# Tuning a minibinder against a NUMOD4 domain-containing protein

The target is a NUMOD4 domain-containing protein from unclassified Caudoviricetes.

Target sequence: MTEWKVIDKTNGRYSVSNDGRVRNNLTKQLLKGSGNAYAIRMNVKGTWKKRSIAVSKLLERYYGVEREVNRVRKAIIGIDDEGQTISFDSIFQATNNGFNGGGIMRSLKTGGKHKGFKWSYREEGL

Starting binder: MISKKEYNELFAKILMDVYDDSFILRYLGGYSEDEVFNKLKSKVKNESLYLAESLDEDGFSVDVDVQKAIRKEVYKDARKTIRKVFSQ

This is the structural model for those sequences.
């Protein structure tokens, strides 16, 4: 069931739904937004300003929904002919440690080796 | 509100994600440099908003001009990062 809560500091003008939509309370029209955010006028310390608010922040504040910020990068692992392993949290980390990003990617794609290691992801997919 | 050091670390993390994603999109996806930016643009825009939130006192909303300025700098450096990947 769709629920609506008034957004603080908007003088009752805007509400957010439990599915992350924002409406004008006078017209009942939905705002279009800018992808994952809305720009609305808010009273900030006594001054009316146009503010941008992420949908995830609205859901967090009014509905207790945790913001899903996926910061997990795909870790990579290299295995040599002797079974020894080397791993990195990212391709960026590997390049800071003397490996070539293109070399790693070609190894991932073809099953060949880069600097003596056959490279793969520890976590499947993107 | 975060420190300048913490801000720079978060900014750098956005670029590290762009770096890795660009390799994936180039080599596994077969996309061009411009196509890679276009596919990452929405994610980078969201990350720049979250970065702008971290500078705001309350962290709930952000001044639209501050958001725009931060997004412009993140986009600029994201393009440089993607170009770096494509030079390899």
């Amino acid at each position: 069931m769709t629920e609506w809560k008034v957004i603080d500091k908007t003088n009752g003008r805007y509400s957010v739904s439990n599915d992350g939509r924002v409406r004008n309370n006078l017209t009942k029209q939905l705002l279009k937004g800018s992808g994952n955010a809305y720009a609305i006028r808010m009273n900030v310390k006594g001054t009316w300003k146009k503010r941008s608010i992420a949908v995830s922040k609205l859901l967090e504040r009014y509905y207790g929904v945790e913001r899903e910020v996926n910061r997990v990068r795909k870790a990579i692992i290299g295995i040599d002919d002797e079974g020894q392993t080397i791993s990195f949290d990212s391709i960026f980390q590997a390049t800071n440690n003397g490996f070539n990003g293109g070399g790693i990617m070609r190894s991932l794609k073809t099953g060949g080796k880069h600097k003596g290691f056959k490279w793969s992801y520890r976590e499947e997919g993107l | 509100m975060i420190s300048k050091k913490e801000y720079n670390e978060l900014f750098a993390k956005i670029l590290m994600d762009v770096y890795d994603d660009s390799f994936i999109l180039r080599y596994l996806g077969g996309y061009s440099e411009d196509e890679v930016f276009n596919k990452l643009k929405s994610k980078v825009k969201n990350e720049s908003l979250y970065l702008a939130e971290s500078l705001d006192e309350d962290g709930f909303s952000v001044d639209v001009d501050v958001q725009k300025a931060i997004r412009k700098e993140v986009y600029k450096d994201a393009r440089k990062t993607i170009r770096k990947v494509f030079s390899q």

All structures and binding outcomes here are computed predictions, not measurements.

## Variant 1

Problem: What does N46H/E53M/D63E do to the starting binder?

Solution: Predicted binding is improved. The longer E63 forms salt bridges with target K49 and R51, which D63 only grazed. M53 trades a salt bridge to target R67 for packing against I53 and A54, and binder E47 picks up R67. H46 loses a hydrogen bond to target N36. Better reach and nonpolar packing plausibly outweigh the losses. All three swaps enter the template, the best design so far and the base for each new variant.

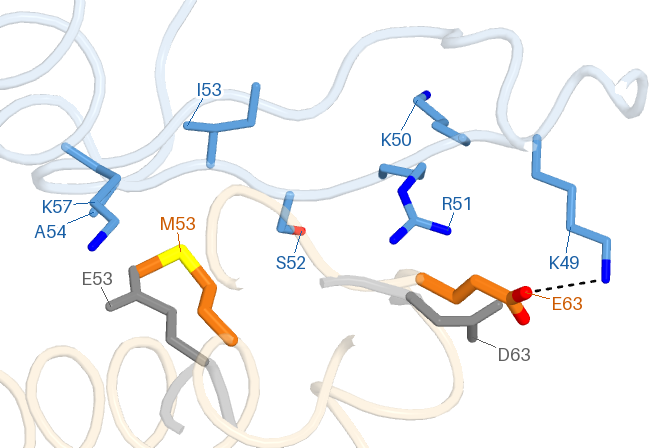
E53M and D63E near target K49, R51, I53 and A54, with old side chains gray, new ones orange and target residues blue. Here and below, any dashes link polar atoms that lie close in one sampled model; the description keeps to bonds found in a majority of the models.

## Variant 2

Problem: How does Y19G/F23M/L49M/V64A compare with the template?

Solution: It ranks far lower. In the binder's first helix, G19 gives up the tyrosine's packing on target I91, F92 and T95 and its hydrogen bond to T95. A64 loses its hold on target K50 and R51. Both methionines find extra partners, apparently too little compensation, and glycine may also weaken the helix. The template stays.

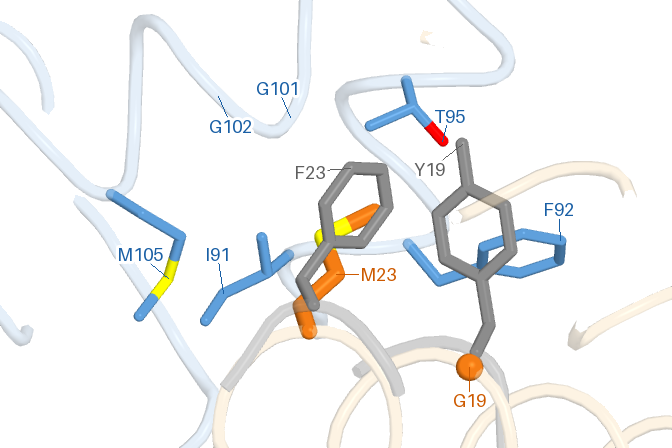
F23M and Y19G beside target I91, F92, T95 and M105.

## Variant 3

Problem: What follows from E47Q/Y50T/E63H?

Solution: The variant comes out far behind in the prediction. Q47 loses salt bridges to target R67 and R71, and H63 those to K49 and R51. T50 keeps none of the tyrosine's contacts with target A54, S56, K57 and R67. Removing two acids from a basic surface probably hurts, but that cost cannot be separated from the missing ring.

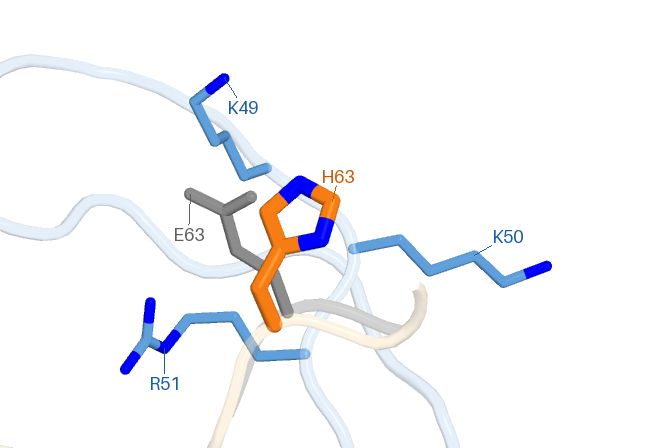
E63H with target K49, K50 and R51.

## Variant 4

Problem: Where does D21E/L28I/G59E land?

Solution: It ranks higher. E21 reaches target V72, where the shorter aspartate had no stable partner. I28 keeps the leucine's contact with target M105 and adds K109, while E59 makes a backbone hydrogen bond to target K57. These modest additions may work together, and all three swaps join the template.

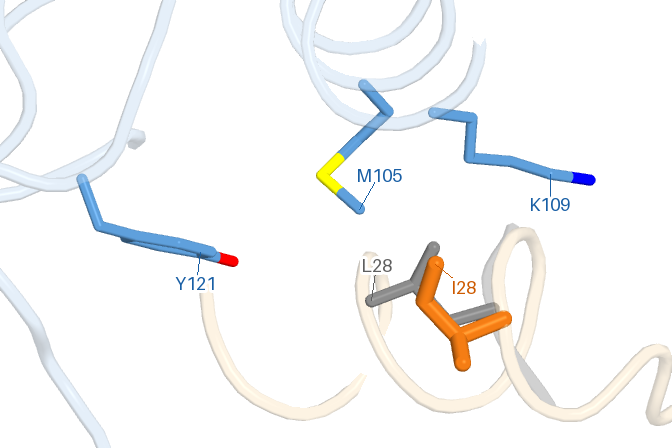
L28I near target M105, K109 and Y121.

## Variant 5

Problem: What is the effect of I24K/I28V/S61A?

Solution: Predicted binding is essentially unchanged. K24 puts a positive charge near target K74, and the smaller V28 only brushes target M105. A61 loses hydrogen bonds to target R51 but rests against M42, R51 and I53. New packing may offset the losses, and the template is kept.

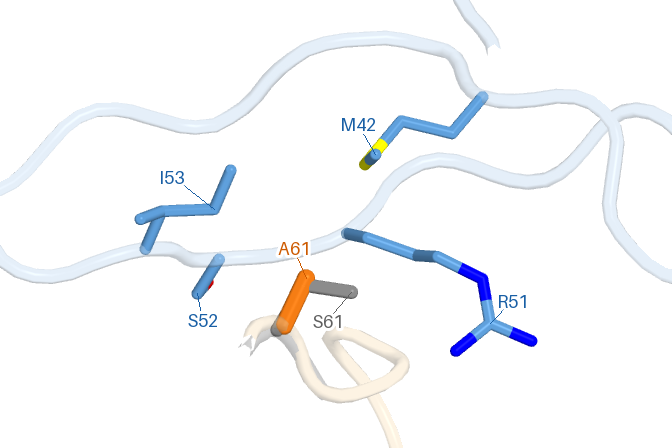
S61A among target M42, R51, S52 and I53.

## Variant 6

Problem: How does the binder fare with E9K/L55N/Q67L/Y75L?

Solution: It comes out ahead in the prediction. The contacts do not explain why. Binder positions 9, 55 and 75 have no lasting target contact before or after, and L67 gives up a hydrogen bond to target S52. An effect on the binder's own fold is possible. All four swaps are carried forward.

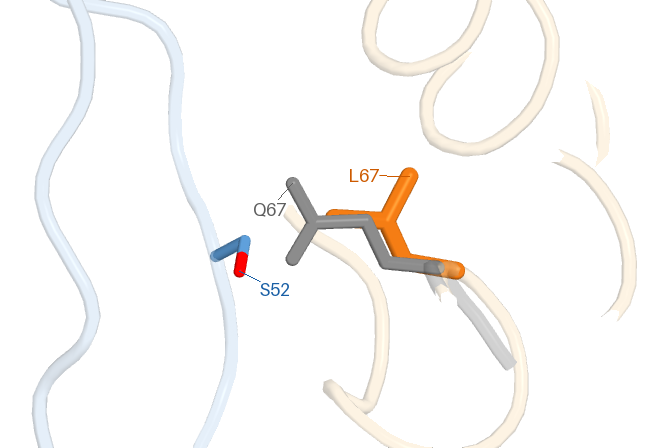
Q67L next to target S52.

## Variant 7

Problem: What happens with F23T/F60Q/L67F?

Solution: Predicted binding is reduced. In the binder's loop, F60 lay against target I53, K57 and R61, which Q60 hardly reaches. T23 keeps target I91 and M105 but loses G101, and F67 adds no firm contact. Rings at 23 and 60 probably cover nonpolar surface, including lysine and arginine stems, better than these polar replacements.

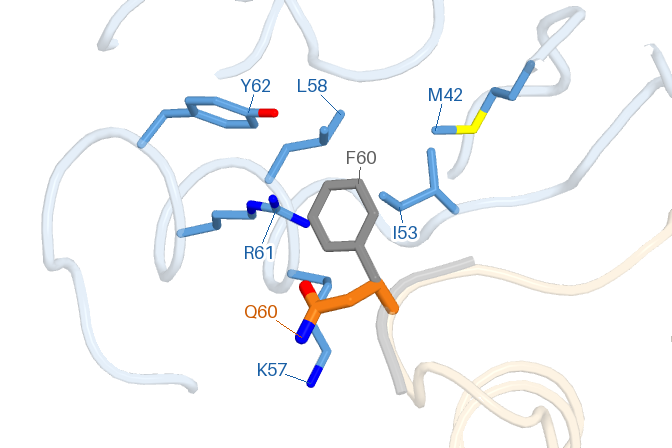
F60Q facing target I53, K57 and R61.

## Variant 8

Problem: How does the prediction respond to D20Q/E63W/V64Q?

Solution: The variant is far less likely to bind, by the model. It cannot be placed reliably, so only the old contacts offer clues. Binder D20 hydrogen bonds to the backbone of target I91 and F92, at a helix start where a negative charge is typically welcome. E63 pairs with target K49 and R51, and V64 sits against K50 and R51. Two separate anchoring regions may be disturbed at once.

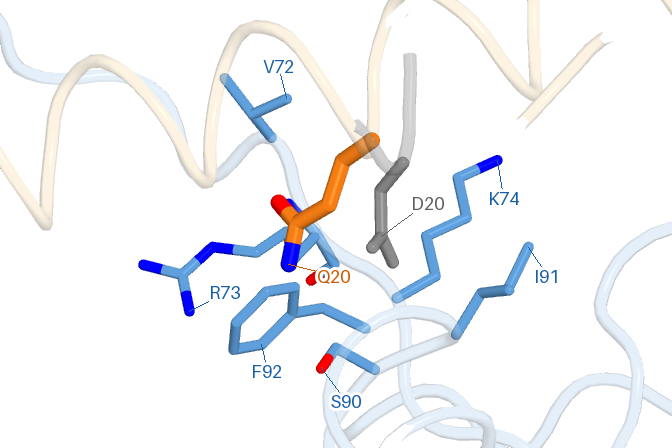
D20Q overlaid on the template's pose, near target R73, S90, I91 and F92.

## Variant 9

Problem: What comes of K13R/M16L/E63V/Q88R?

Solution: This set is computed to be strongly unfavorable, and its placement is uncertain. Valine cannot make E63's salt bridges, and R13 retains a positive charge at a position close to target R73. In the template, M16 touches target R73 and F92, and Q88 hydrogen bonds to the backbone of target G101, so those contacts may suffer too.

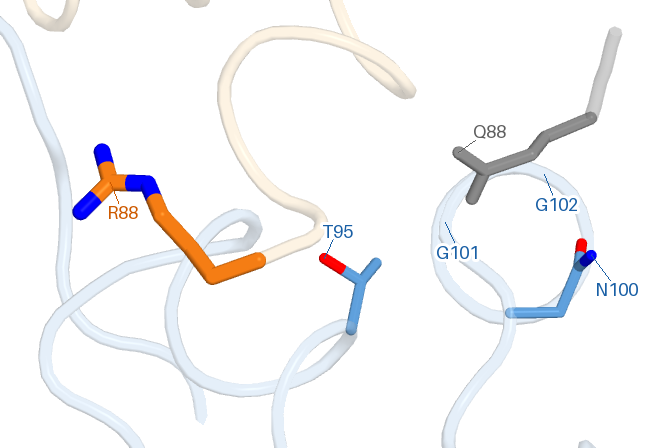
Q88R overlaid on the template's pose, near target N100, G101 and G102.

## Variant 10

Problem: Where does D20M/F23V/E63K/V64D rank?

Solution: It ranks much lower, with no dependable bound structure. Methionine lacks the carboxylate that D20 offers the target backbone, and valine is much smaller than F23. K63 would bring a positive charge to target K49 and R51, making repulsion a plausible contributor.

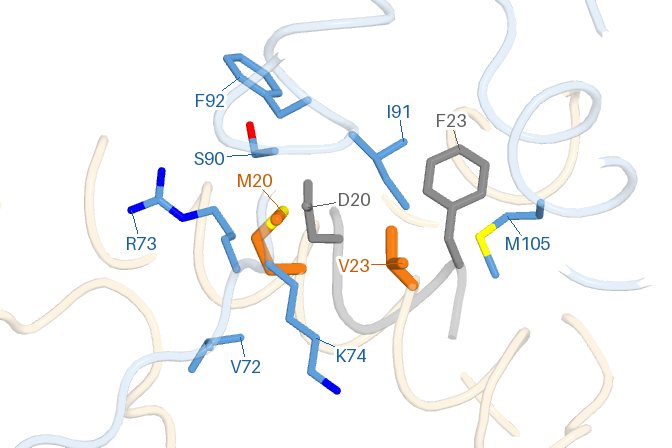
D20M and F23V overlaid on the template's pose, with target I91, F92 and M105.

## Variant 11

Problem: What does M16F/D17S/S61Q change?

Solution: Predicted binding is sharply reduced, and the binder's position is unresolved. Serine cannot replace D17's salt bridge to target R73. The bulkier F16 and Q61 might also fit poorly, the first beside target R73 and F92, the second beside R51 and I53.

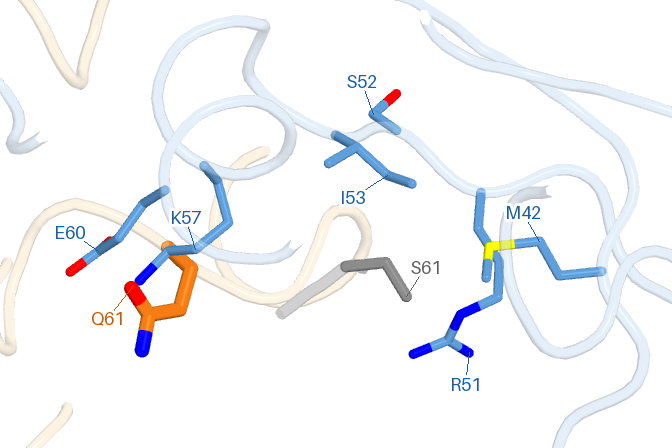
S61Q overlaid on the template's pose, by target R51, S52 and I53.

## Variant 12

Problem: How does D20F/E21G/F23G/I28Y perform?

Solution: It falls far behind in the prediction, which yields no trustworthy arrangement. Every swap lies in the binder's first helix. F20 cannot accept the aspartate's hydrogen bonds, G23 has no side chain to lay on target I91 and M105, and two glycines may loosen the helix itself.

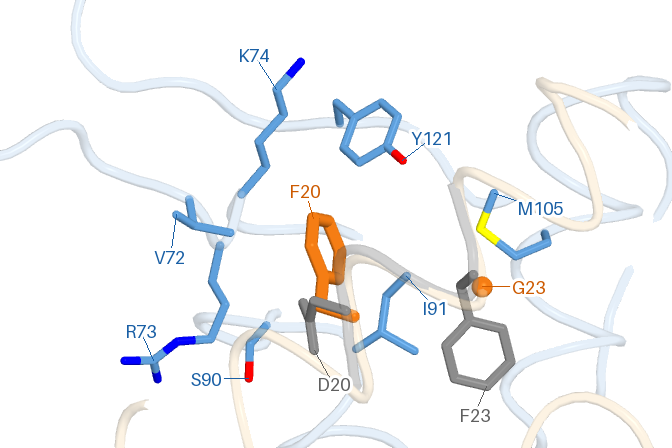
D20F and F23G overlaid on the template's pose, near target S90, I91 and M105.

## Variant 13

Problem: What is the result of E47Y/Y50N/E57W?

Solution: By the model, this variant is much less likely to bind. Y47 loses the salt bridge to target R67. N50 only skims target A54, without the tyrosine's hydrogen bonds to S56 and the K57 backbone. W57 exchanges a salt bridge with target K45 for packing on V44 and K45, which seems unable to cover the losses.

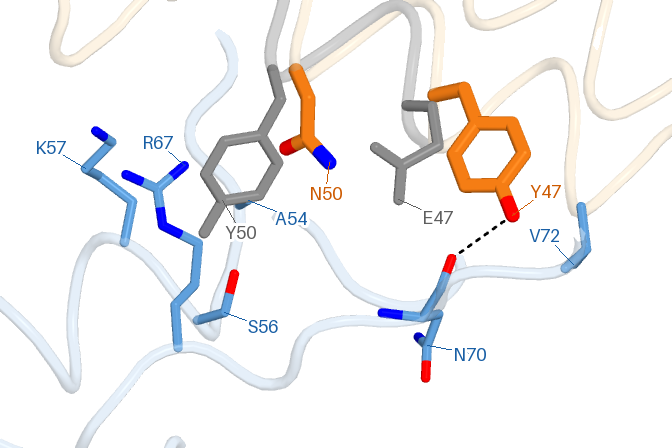
Y50N and E47Y around target A54, S56, K57 and R67.

## Variant 14

Problem: How does Y27F/E47K/V62A/L67K stand against the template?

Solution: It ranks far lower. F27 and A62 preserve their predecessors' contacts, and K67 gains a hydrogen bond to target S52. The charge reversal at binder position 47, which removes the salt bridge to target R67, is the likeliest cause. It is not tested alone, however, and binder Y19 and I28 also lose contacts.

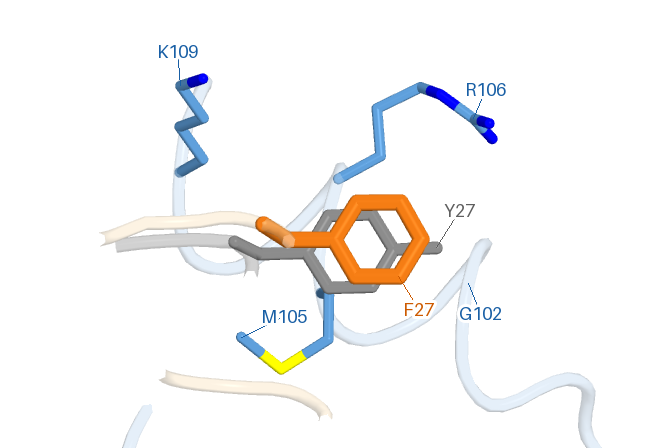
Y27F beside target G102, M105, R106 and K109.

## Variant 15

Problem: What does the model make of Y19W/E57W/Q88T?

Solution: The combination is computed to be unfavorable. W19 still covers target I91, F92 and T95 but lacks the hydrogen bond to T95. W57 again forfeits the salt bridge to target K45, and T88 lets go of target G101. Larger rings apparently do not repay the lost polar contacts.

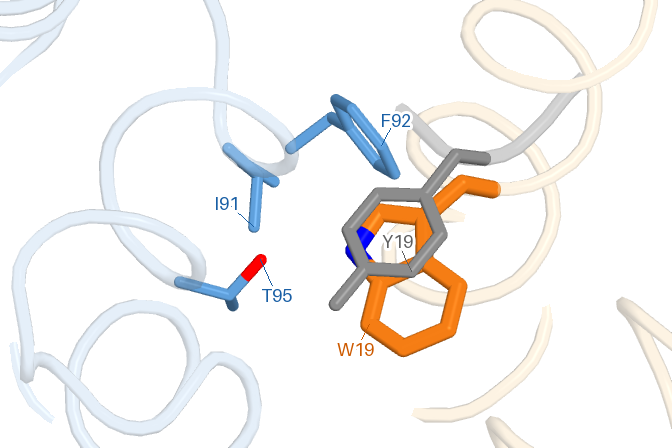
Y19W against target I91, F92 and T95.

## Variant 16

Problem: How does M16E/Y19F/H46N/E63D turn out?

Solution: Predicted binding is greatly reduced, and no reliable complex emerges. N46 and D63 restore starting residues, and the shorter acid may again fall short of target K49 and R51. E16 would put a charge against target F92, while F19 lacks the hydroxyl that bonds to target T95. Any of these could contribute.

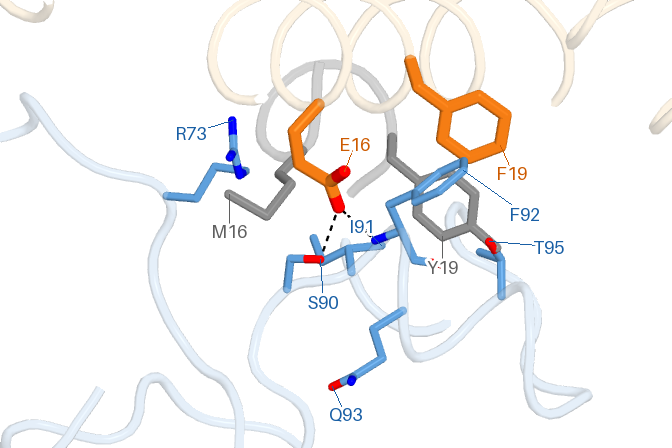
M16E and Y19F overlaid on the template's pose, with target R73, F92 and T95.

## What this target wants

The best design is variant 6, which combines N46H/E53M/D63E, D21E/L28I/G59E and E9K/L55N/Q67L/Y75L. It ranks far higher than the start, and its interface is predicted with confidence.

Final binder: MISKKEYNKLFAKILMDVYDESFILRYIGGYSEDEVFNKLKSKVKHESLYLAMSNDEDEFSVEVDVLKAIRKEVLKDARKTIRKVFSQ

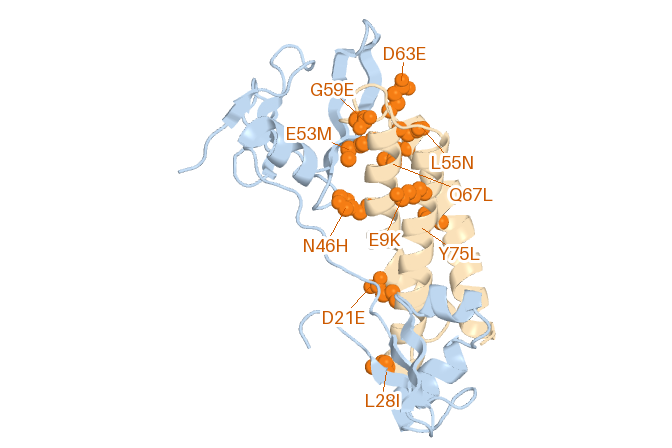
The final complex, with the target pale blue, the binder pale orange and side chains that differ from the start as orange spheres.

The predictions favor acids facing the target's basic residues: binder D17 at target R73, E47 at R67, D56 at R51, E57 at K45 and D58 at K9. At binder position 63, glutamate appears to have the reach for both target K49 and R51. Binder D20 suits the backbone of target I91 and F92.

They also favor aromatic rings at binder positions 19, 23, 50 and 60, with tyrosine at 19 and 50 adding hydrogen bonds. Binder M16, Y27 and I28 extend the packing around target F92 and M105, and M53 covers target I53 and A54. Binder V62 and V64 pair backbone to backbone with the target strand at S52 and K50.

Because the swaps come in groups, these individual preferences remain inferences. The predictions argue against removing or reversing the charges at binder positions 20, 47 and 63, replacing the interface rings with small or polar side chains, and putting glycine in the first helix.